Scientist: The target is a YopX family protein from Bacillus. Its site is mostly loops and strands, and the binder is an antibody Fv.

Target sequence: MREIKFRAWDENSQEMIYEVGITPEGIPYSIPENAEGCDQFNYFLTCHKMQYTGLKDKNGRDIYEGDILEKTSELYTNFGKTPTGKFHTSYIKVIWIDDGWGYEVIENNGRGCVIGHKWKGIDVATKYSVVCGNIYEEPELLKSE

Starting Fv: VH: QVQLQESGPGLVKPSETLSLTCTVSGFSMTLSKNHWVRQAPGKGLEWLGVIITFGIIAYNTPFTSRLTISVDTSKNQFSLKLSSVTAADTAVYYCARTDTSGDYHWGQGTLVTVSS VL: EIVLTQSPDFQSVTPKEKVTITCRASQSVKKRLHWYQQKPDQSPKLLIKHVSTLVSGIPSRFSGSGSGTDFTLTINSLEAEDAATYYCQQDYINPMTFGQGTKLEIK

In silico complex, binder last:
Amino acid sequence: MREIKFRAWDENSQEMIYEVGITPEGIPYSIPENAEGCDQFNYFLTCHKMQYTGLKDKNGRDIYEGDILEKTSELYTNFGKTPTGKFHTSYIKVIWIDDGWGYEVIENNGRGCVIGHKWKGIDVATKYSVVCGNIYEEPELLKSE
Amino acid sequence: QVQLQESGPGLVKPSETLSLTCTVSGFSMTLSKNHWVRQAPGKGLEWLGVIITFGIIAYNTPFTSRLTISVDTSKNQFSLKLSSVTAADTAVYYCARTDTSGDYHWGQGTLVTVSS
Amino acid sequence: EIVLTQSPDFQSVTPKEKVTITCRASQSVKKRLHWYQQKPDQSPKLLIKHVSTLVSGIPSRFSGSGSGTDFTLTINSLEAEDAATYYCQQDYINPMTFGQGTKLEIK
Repeated sequence: MREIKFRAWDENSQEMIYEVGITPEGIPYSIPENAEGCDQFNYFLTCHKMQYTGLKDKNGRDIYEGDILEKTSELYTNFGKTPTGKFHTSYIKVIWIDDGWGYEVIENNGRGCVIGHKWKGIDVATKYSVVCGNIYEEPELLKSE
Repeated sequence: QVQLQESGPGLVKPSETLSLTCTVSGFSMTLSKNHWVRQAPGKGLEWLGVIITFGIIAYNTPFTSRLTISVDTSKNQFSLKLSSVTAADTAVYYCARTDTSGDYHWGQGTLVTVSS
Repeated sequence: EIVLTQSPDFQSVTPKEKVTITCRASQSVKKRLHWYQQKPDQSPKLLIKHVSTLVSGIPSRFSGSGSGTDFTLTINSLEAEDAATYYCQQDYINPMTFGQGTKLEIK
């Protein structure tokens, strides 16, 4: 069974909060260390919730909605048989598309996919990717030209 | 211009119930944390409890058996009832509100004296 | 419950000098630490939220720093109007708690 968990960006404190619960009313909360009951939970009036995708990057780091990944693959010639020593590098933002996880290309090294294009599915892409930031903690990565 | 105003009796007899209301003007209470805090004369600040919109409530441990906090969103009011009061409950009572900006807005405070 | 311990309890200070007040938490409060000024017969006034964010309308001579368990309020050039009691406050875990206060007086 896929692990179901969330993180949340709290704009007021400028912090990313992991292992967030959500009340039936839709109010996010975190459980402080040594909490003895729900009256000690920290309830957030406004935050940006991000779901865990269930996938990990090539280094085993959890991938969440809104993560920015650096995806690198070597270019080949001769019908995929001859490596060139050159690399296609793309920066992708993890998003939900219709019925599943996907990504948007936010930058590349002049090779491969068109910037701004959206792709369904991330399970293959994650094997060639490293989490390098997210849209809240590193918003400058969205403008890193 | 968010304003908070405490109202209620300034004198309460021992063993009776202290009852206060905080009226919030200039803002909706749909997403807020609404606190009661008190300060005994010459002492520091003591948090009593909070009610978050939609009825999530937390009380400070010493008060869990005596304290009731409630909200009336149609009137933009939240209230405090503290039962079985003694002279130790004499204090200035403040209401305070946290909104989505993370700011705390305080009422001016009201002195409640518990005396025969 | 998280205990906030301020230092010093009291300080008499010459105008224009730099004042530093510390607040130590019994366990981490992350960045959910705030500073208040309270003058006699007035309600508390929020100065700084989330460690270092200056509240609108508060003079720039006030600043805050720290994280986790150790926090500092600084008044870089004390003015006569800054004579007051100062409190740190955490809202990381209920019960919300305040420091015992630091009273500043002008020499």

Colleague: All structures and binding effects here are predicted by computation, not measured. Binder residues are marked HC or LC, for heavy or light chain, and numbered sequentially along each chain. Unmarked residues belong to the target.

Scientist: What does HC S32F do in CDR-H1?

Colleague: The calculation disfavors it. HC Ser32 only grazes Leu45, and the phenylalanine design has no reliable pose. So faint a contact does not explain the loss.

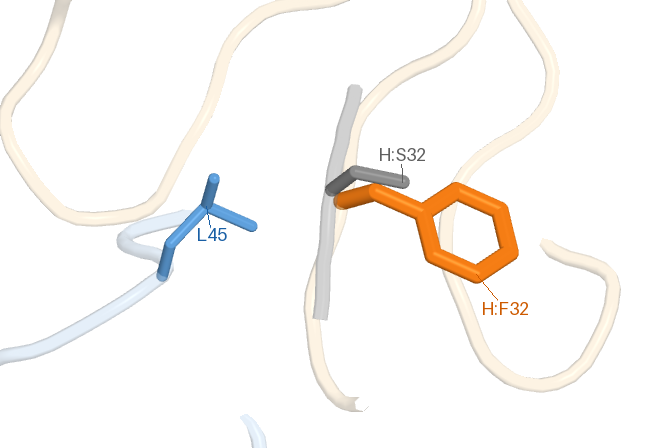
HC S32F beside target Leu45, with the old side chain gray, the new one orange and the target blue. Each close-up shows one of several predicted models, with close polar atoms joined by dashes; a bond that most other predictions lack is treated as absent in the text.

Scientist: And LC Y92F, in CDR-L3?

Colleague: It comes out about level with the start, which stays the current lead. LC Tyr92 rests against Pro32 and hydrogen-bonds through its backbone to Asn42. Without the hydroxyl, the ring lies against Ile17, Ser30 and Phe44, and the backbone bond moves to Ser30. Gains elsewhere at Glu15 and Asn42 may offset losses at Asn34 and Gln40.

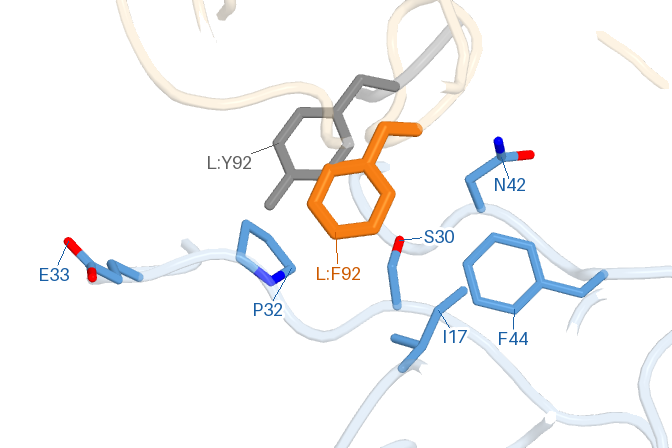
LC Y92F with target Ile17, Ser30, Pro32, Asn42 and Phe44.

Scientist: What about LC N94G in the same loop?

Colleague: That design is disfavored and cannot be placed with confidence. LC Asn94 hydrogen-bonds to the backbone of Asp39 and, through its own backbone, to Gln40. Glycine removes the side-chain amide and may loosen the loop.

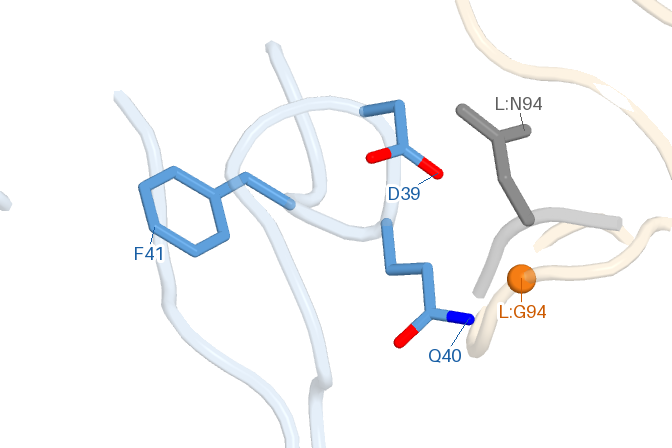
LC N94G with target Asp39, Gln40 and Phe41.

Scientist: How does LC R32S fare in CDR-L1?

Colleague: It is disfavored by the calculation. LC Arg32 forms a salt bridge with Asp10. No dependable structure emerges for serine, which is probably too short to reach that carboxylate.

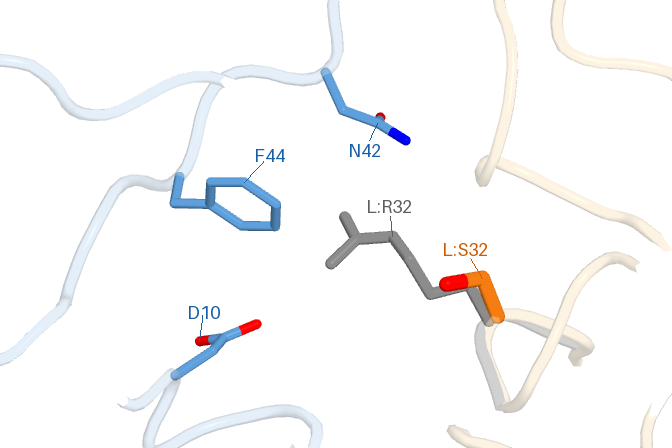
LC R32S with target Asp10, Asn42 and Phe44.

Scientist: What happens with HC I52Y, in CDR-H2?

Colleague: The calculation favors it, making it the current lead. HC Ile52 simply sits against Tyr43. Tyrosine keeps that packing and adds hydrogen bonds to Asn42 and the Tyr43 backbone, so a ring with a polar tip seems to suit this loop. Elsewhere, LC Lys30 gains a salt bridge with Glu19, while contacts including that of LC Gln27 with Asn34 disappear.

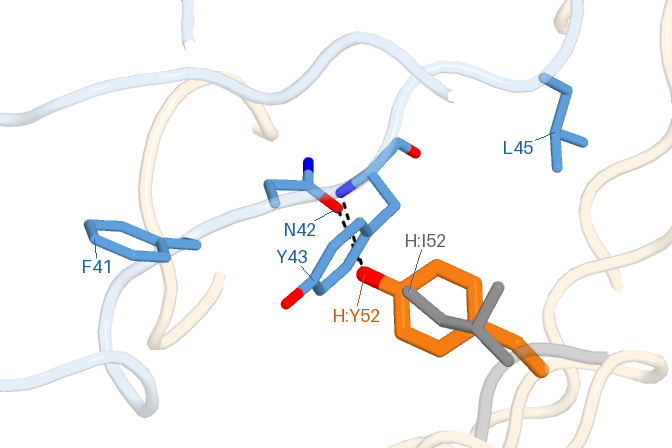
HC I52Y with target Asn42 and Tyr43.

Scientist: And LC K31E, in CDR-L1?

Colleague: It is strongly disfavored against the current lead. LC Lys31 lies along Glu15 and hydrogen-bonds to it through the backbone. The new pose is uncertain, but glutamate would plausibly repel that acidic neighbor.

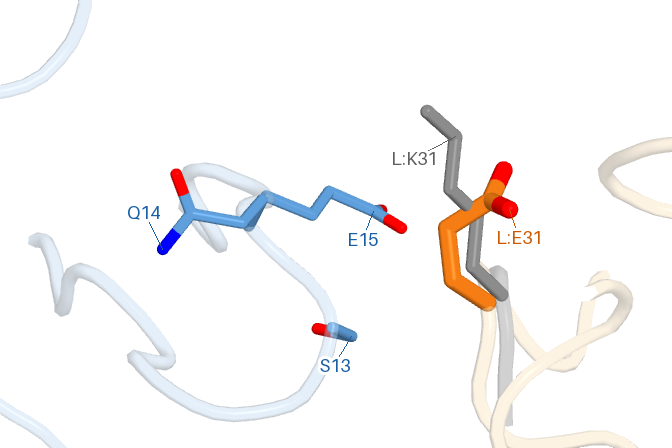
LC K31E with target Ser13, Gln14 and Glu15.

Scientist: Suppose HC D103L, in CDR-H3, comes with LC R32Y/I93T?

Colleague: The calculation disfavors that by a wide margin and gives no trustworthy pose. Beforehand, HC Asp103 has no lasting target contact, LC Arg32 meets Asp10 and Phe44, and LC Ile93 lies against Ser30, Pro32 and Gln40. Charge and packing change together, so no single substitution can be blamed.

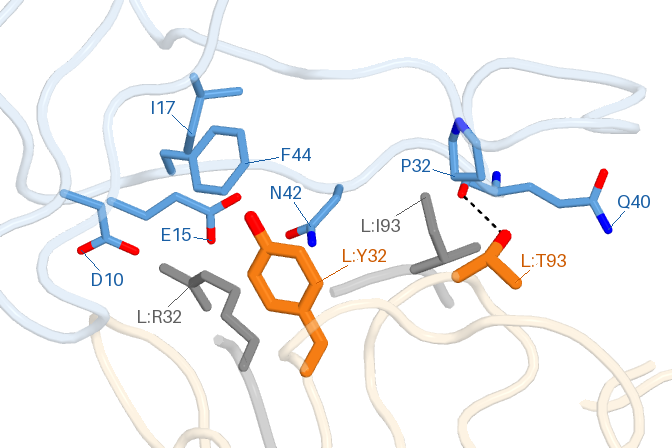
LC R32Y/I93T with target Asp10, Pro32, Gln40 and Phe44.

Scientist: What of HC F54G/S101T with LC N94G?

Colleague: That is heavily disfavored, with its placement unresolved. HC Phe54 in CDR-H2 covers Ile27 and Tyr43, HC Ser101 in CDR-H3 brushes Asn12, and LC Asn94 engages Gln40 through Asn42. The glycines probably strip away useful packing, though each substitution's share is unknown.

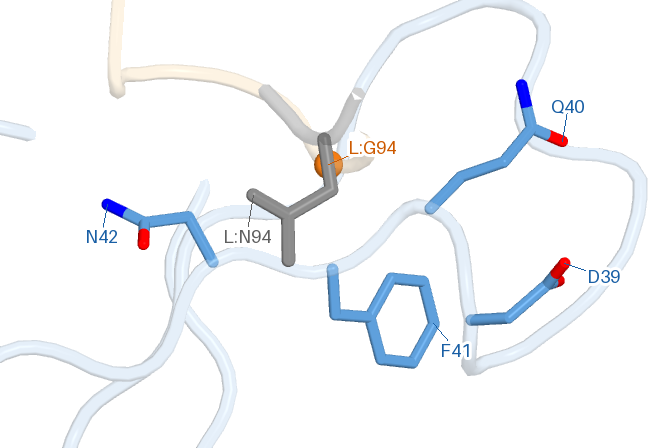
LC N94G with target Asp39, Gln40, Phe41 and Asn42.

Scientist: And HC L31Y/I56L/S101K, across the heavy-chain loops?

Colleague: The calculation strongly disfavors it. In the current lead, HC Ile56 leans on Tyr43, while HC Leu31 and HC Ser101 just reach Leu45 and Asn12, respectively. Altered bulk or branching might fit poorly, but without a credible pose the cause stays open.

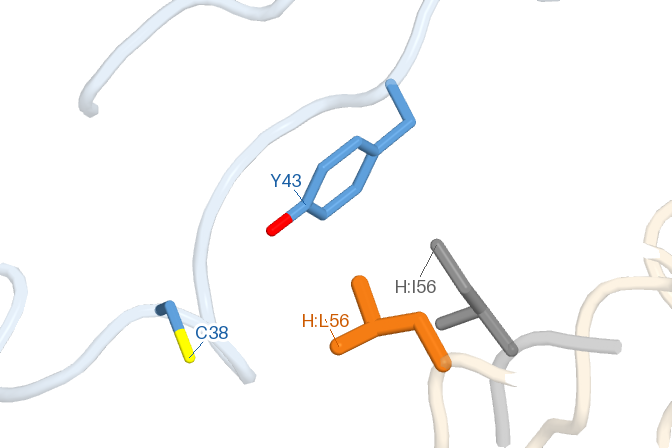
HC I56L with target Cys38 and Tyr43.

Scientist: How does LC R32Y do alone?

Colleague: It is favored, and joins HC I52Y in the current lead. Arginine's salt bridge with Asp10 gives way to hydrogen bonds with Asp10 and Ser13, and the ring packs against both, plus Glu15 and Phe44. Given the serine result, reach and hydrogen bonding appear to matter more than charge. Elsewhere, contacts with Asp39 return and the Glu19 salt bridge is lost. The earlier combination presumably suffers from its other substitutions or their interplay.

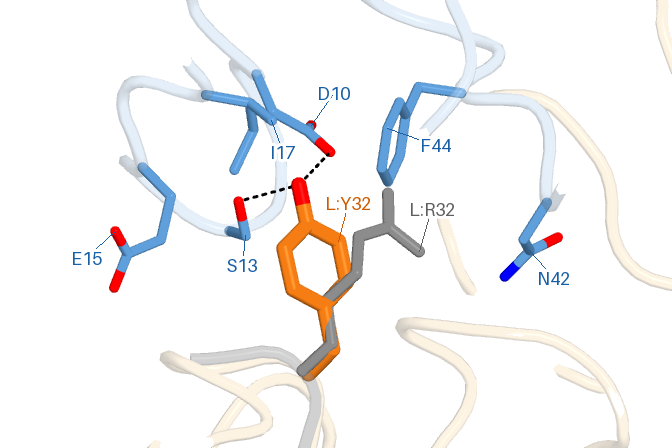
LC R32Y with target Asp10, Ser13, Glu15 and Phe44.

Scientist: What about HC A58S/S101K with LC Y92F?

Colleague: The calculation is about indifferent, so the current lead stands. HC Ser58 in CDR-H2 meets Asp39 as alanine does, and HC Lys101 skims Asn12 as serine does. LC Phe92 turns marginal contacts into packing with Phe44 and a backbone bond to Asn42, but LC Asn94 loses its bond to Asp39.

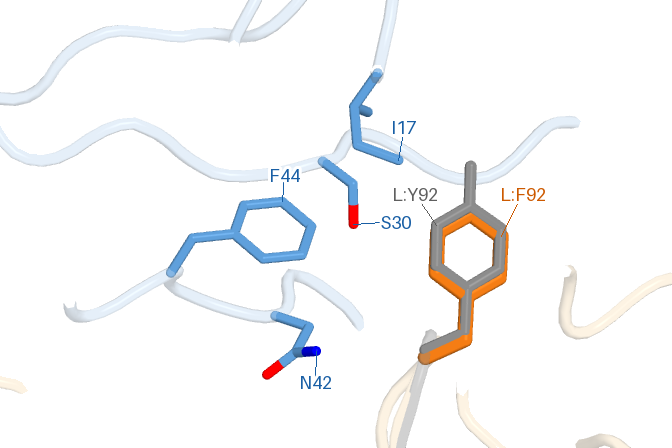
LC Y92F with target Ile17, Ser30, Asn42 and Phe44.

Scientist: And HC S32F on this lead?

Colleague: It is roughly neutral and is not kept. Either side chain hardly reaches Leu45. Since the same substitution is disfavored in the starting design, its effect seems to depend on the surrounding sequence.

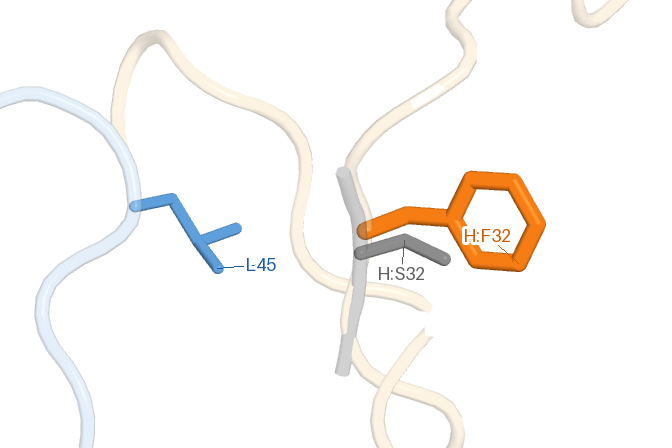
HC S32F with target Leu45.

Scientist: What if HC S32F comes with LC Y92F/M96S?

Colleague: That design is favored and becomes the current lead. HC Phe32 still only grazes Leu45, and LC position 96 in CDR-L3 has no persistent target contact before or after. LC Phe92 settles against Ile17 and Ser30, which tyrosine merely brushes, and its backbone bonds to Ser30. The Glu19 salt bridge and the HC Tyr52 bond to the Tyr43 backbone return, though some other contacts lapse. No substitution can take sole credit.

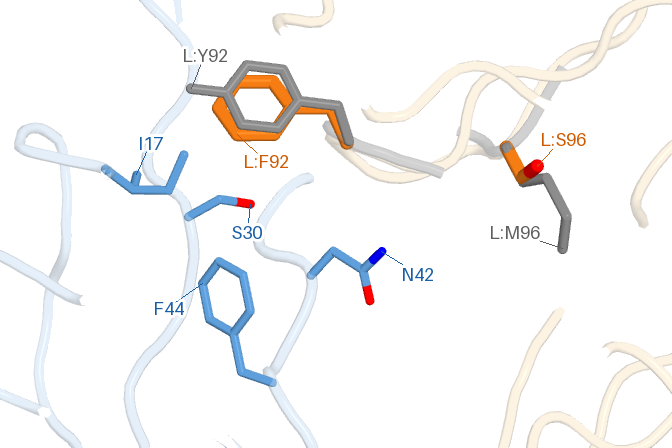
LC Y92F/M96S with target Ile17, Ser30, Asn42 and Phe44.

Scientist: How about HC G102Y, in CDR-H3?

Colleague: The calculation disfavors it. Glycine scarcely meets Asn12, whereas tyrosine packs there and hydrogen-bonds to the Leu45 backbone. However, LC Lys30 loses Ile17 and Glu19, which may outweigh the local gain.

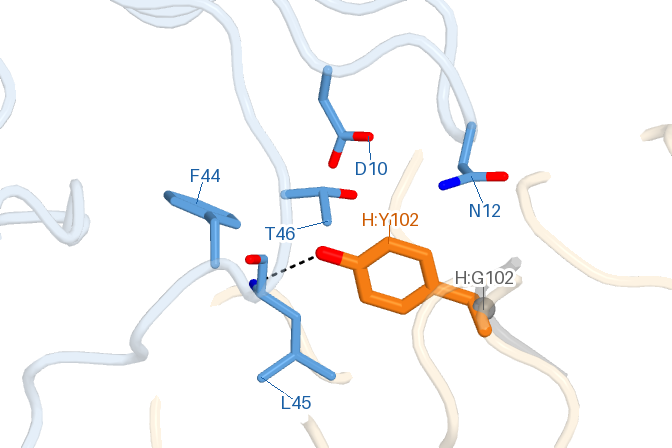
HC G102Y with target Asn12 and Leu45.

Scientist: And LC K30R, in CDR-L1?

Colleague: It makes little difference, and the current lead stays. Lysine lies against Glu15 and Ile17 and pairs with Glu19. Arginine forms salt bridges with both glutamates but gives up Ile17, apparently an even trade.

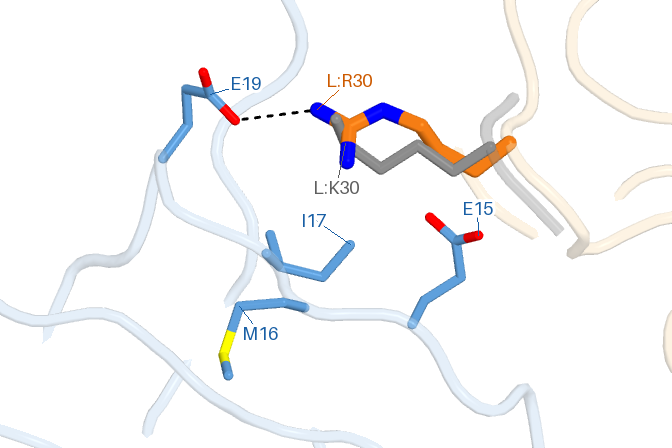
LC K30R with target Glu15, Ile17 and Glu19.

Scientist: Which design ranks highest overall?

Colleague: The one carrying HC S32F/I52Y and LC R32Y/Y92F/M96S. It is strongly favored over the start, with moderate confidence in its predicted interface.

Its sequence: VH: QVQLQESGPGLVKPSETLSLTCTVSGFSMTLFKNHWVRQAPGKGLEWLGVIYTFGIIAYNTPFTSRLTISVDTSKNQFSLKLSSVTAADTAVYYCARTDTSGDYHWGQGTLVTVSS VL: EIVLTQSPDFQSVTPKEKVTITCRASQSVKKYLHWYQQKPDQSPKLLIKHVSTLVSGIPSRFSGSGSGTDFTLTINSLEAEDAATYYCQQDFINPSTFGQGTKLEIK

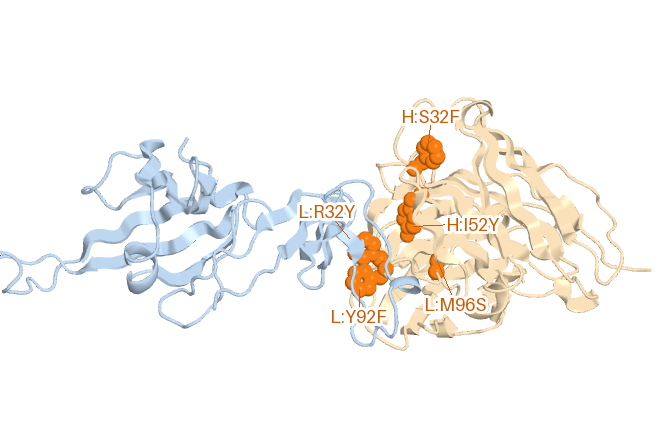
The whole final complex, with the target pale blue, the binder pale orange and side chains that differ from the start as orange spheres.

Scientist: So what does this target want from a binder?

Colleague: The predictions favor rings with polar tips at HC 52, facing Asn42 and Tyr43, and at LC 32, facing Asp10 and Ser13. They prefer asparagine to glycine at LC 94, beside Gln40 through Asn42, and accept either lysine or arginine at LC 30, near Glu15 and Glu19. The best model also has hydrophobic packing from HC Phe54 and HC Ile56 around Tyr43, and from LC Phe92 and LC Ile93 at Ile17 and Pro32, though their separate benefits are unproven. The predictions argue against an acid at LC 31, a short serine at LC 32 and a bulky tyrosine at HC 102.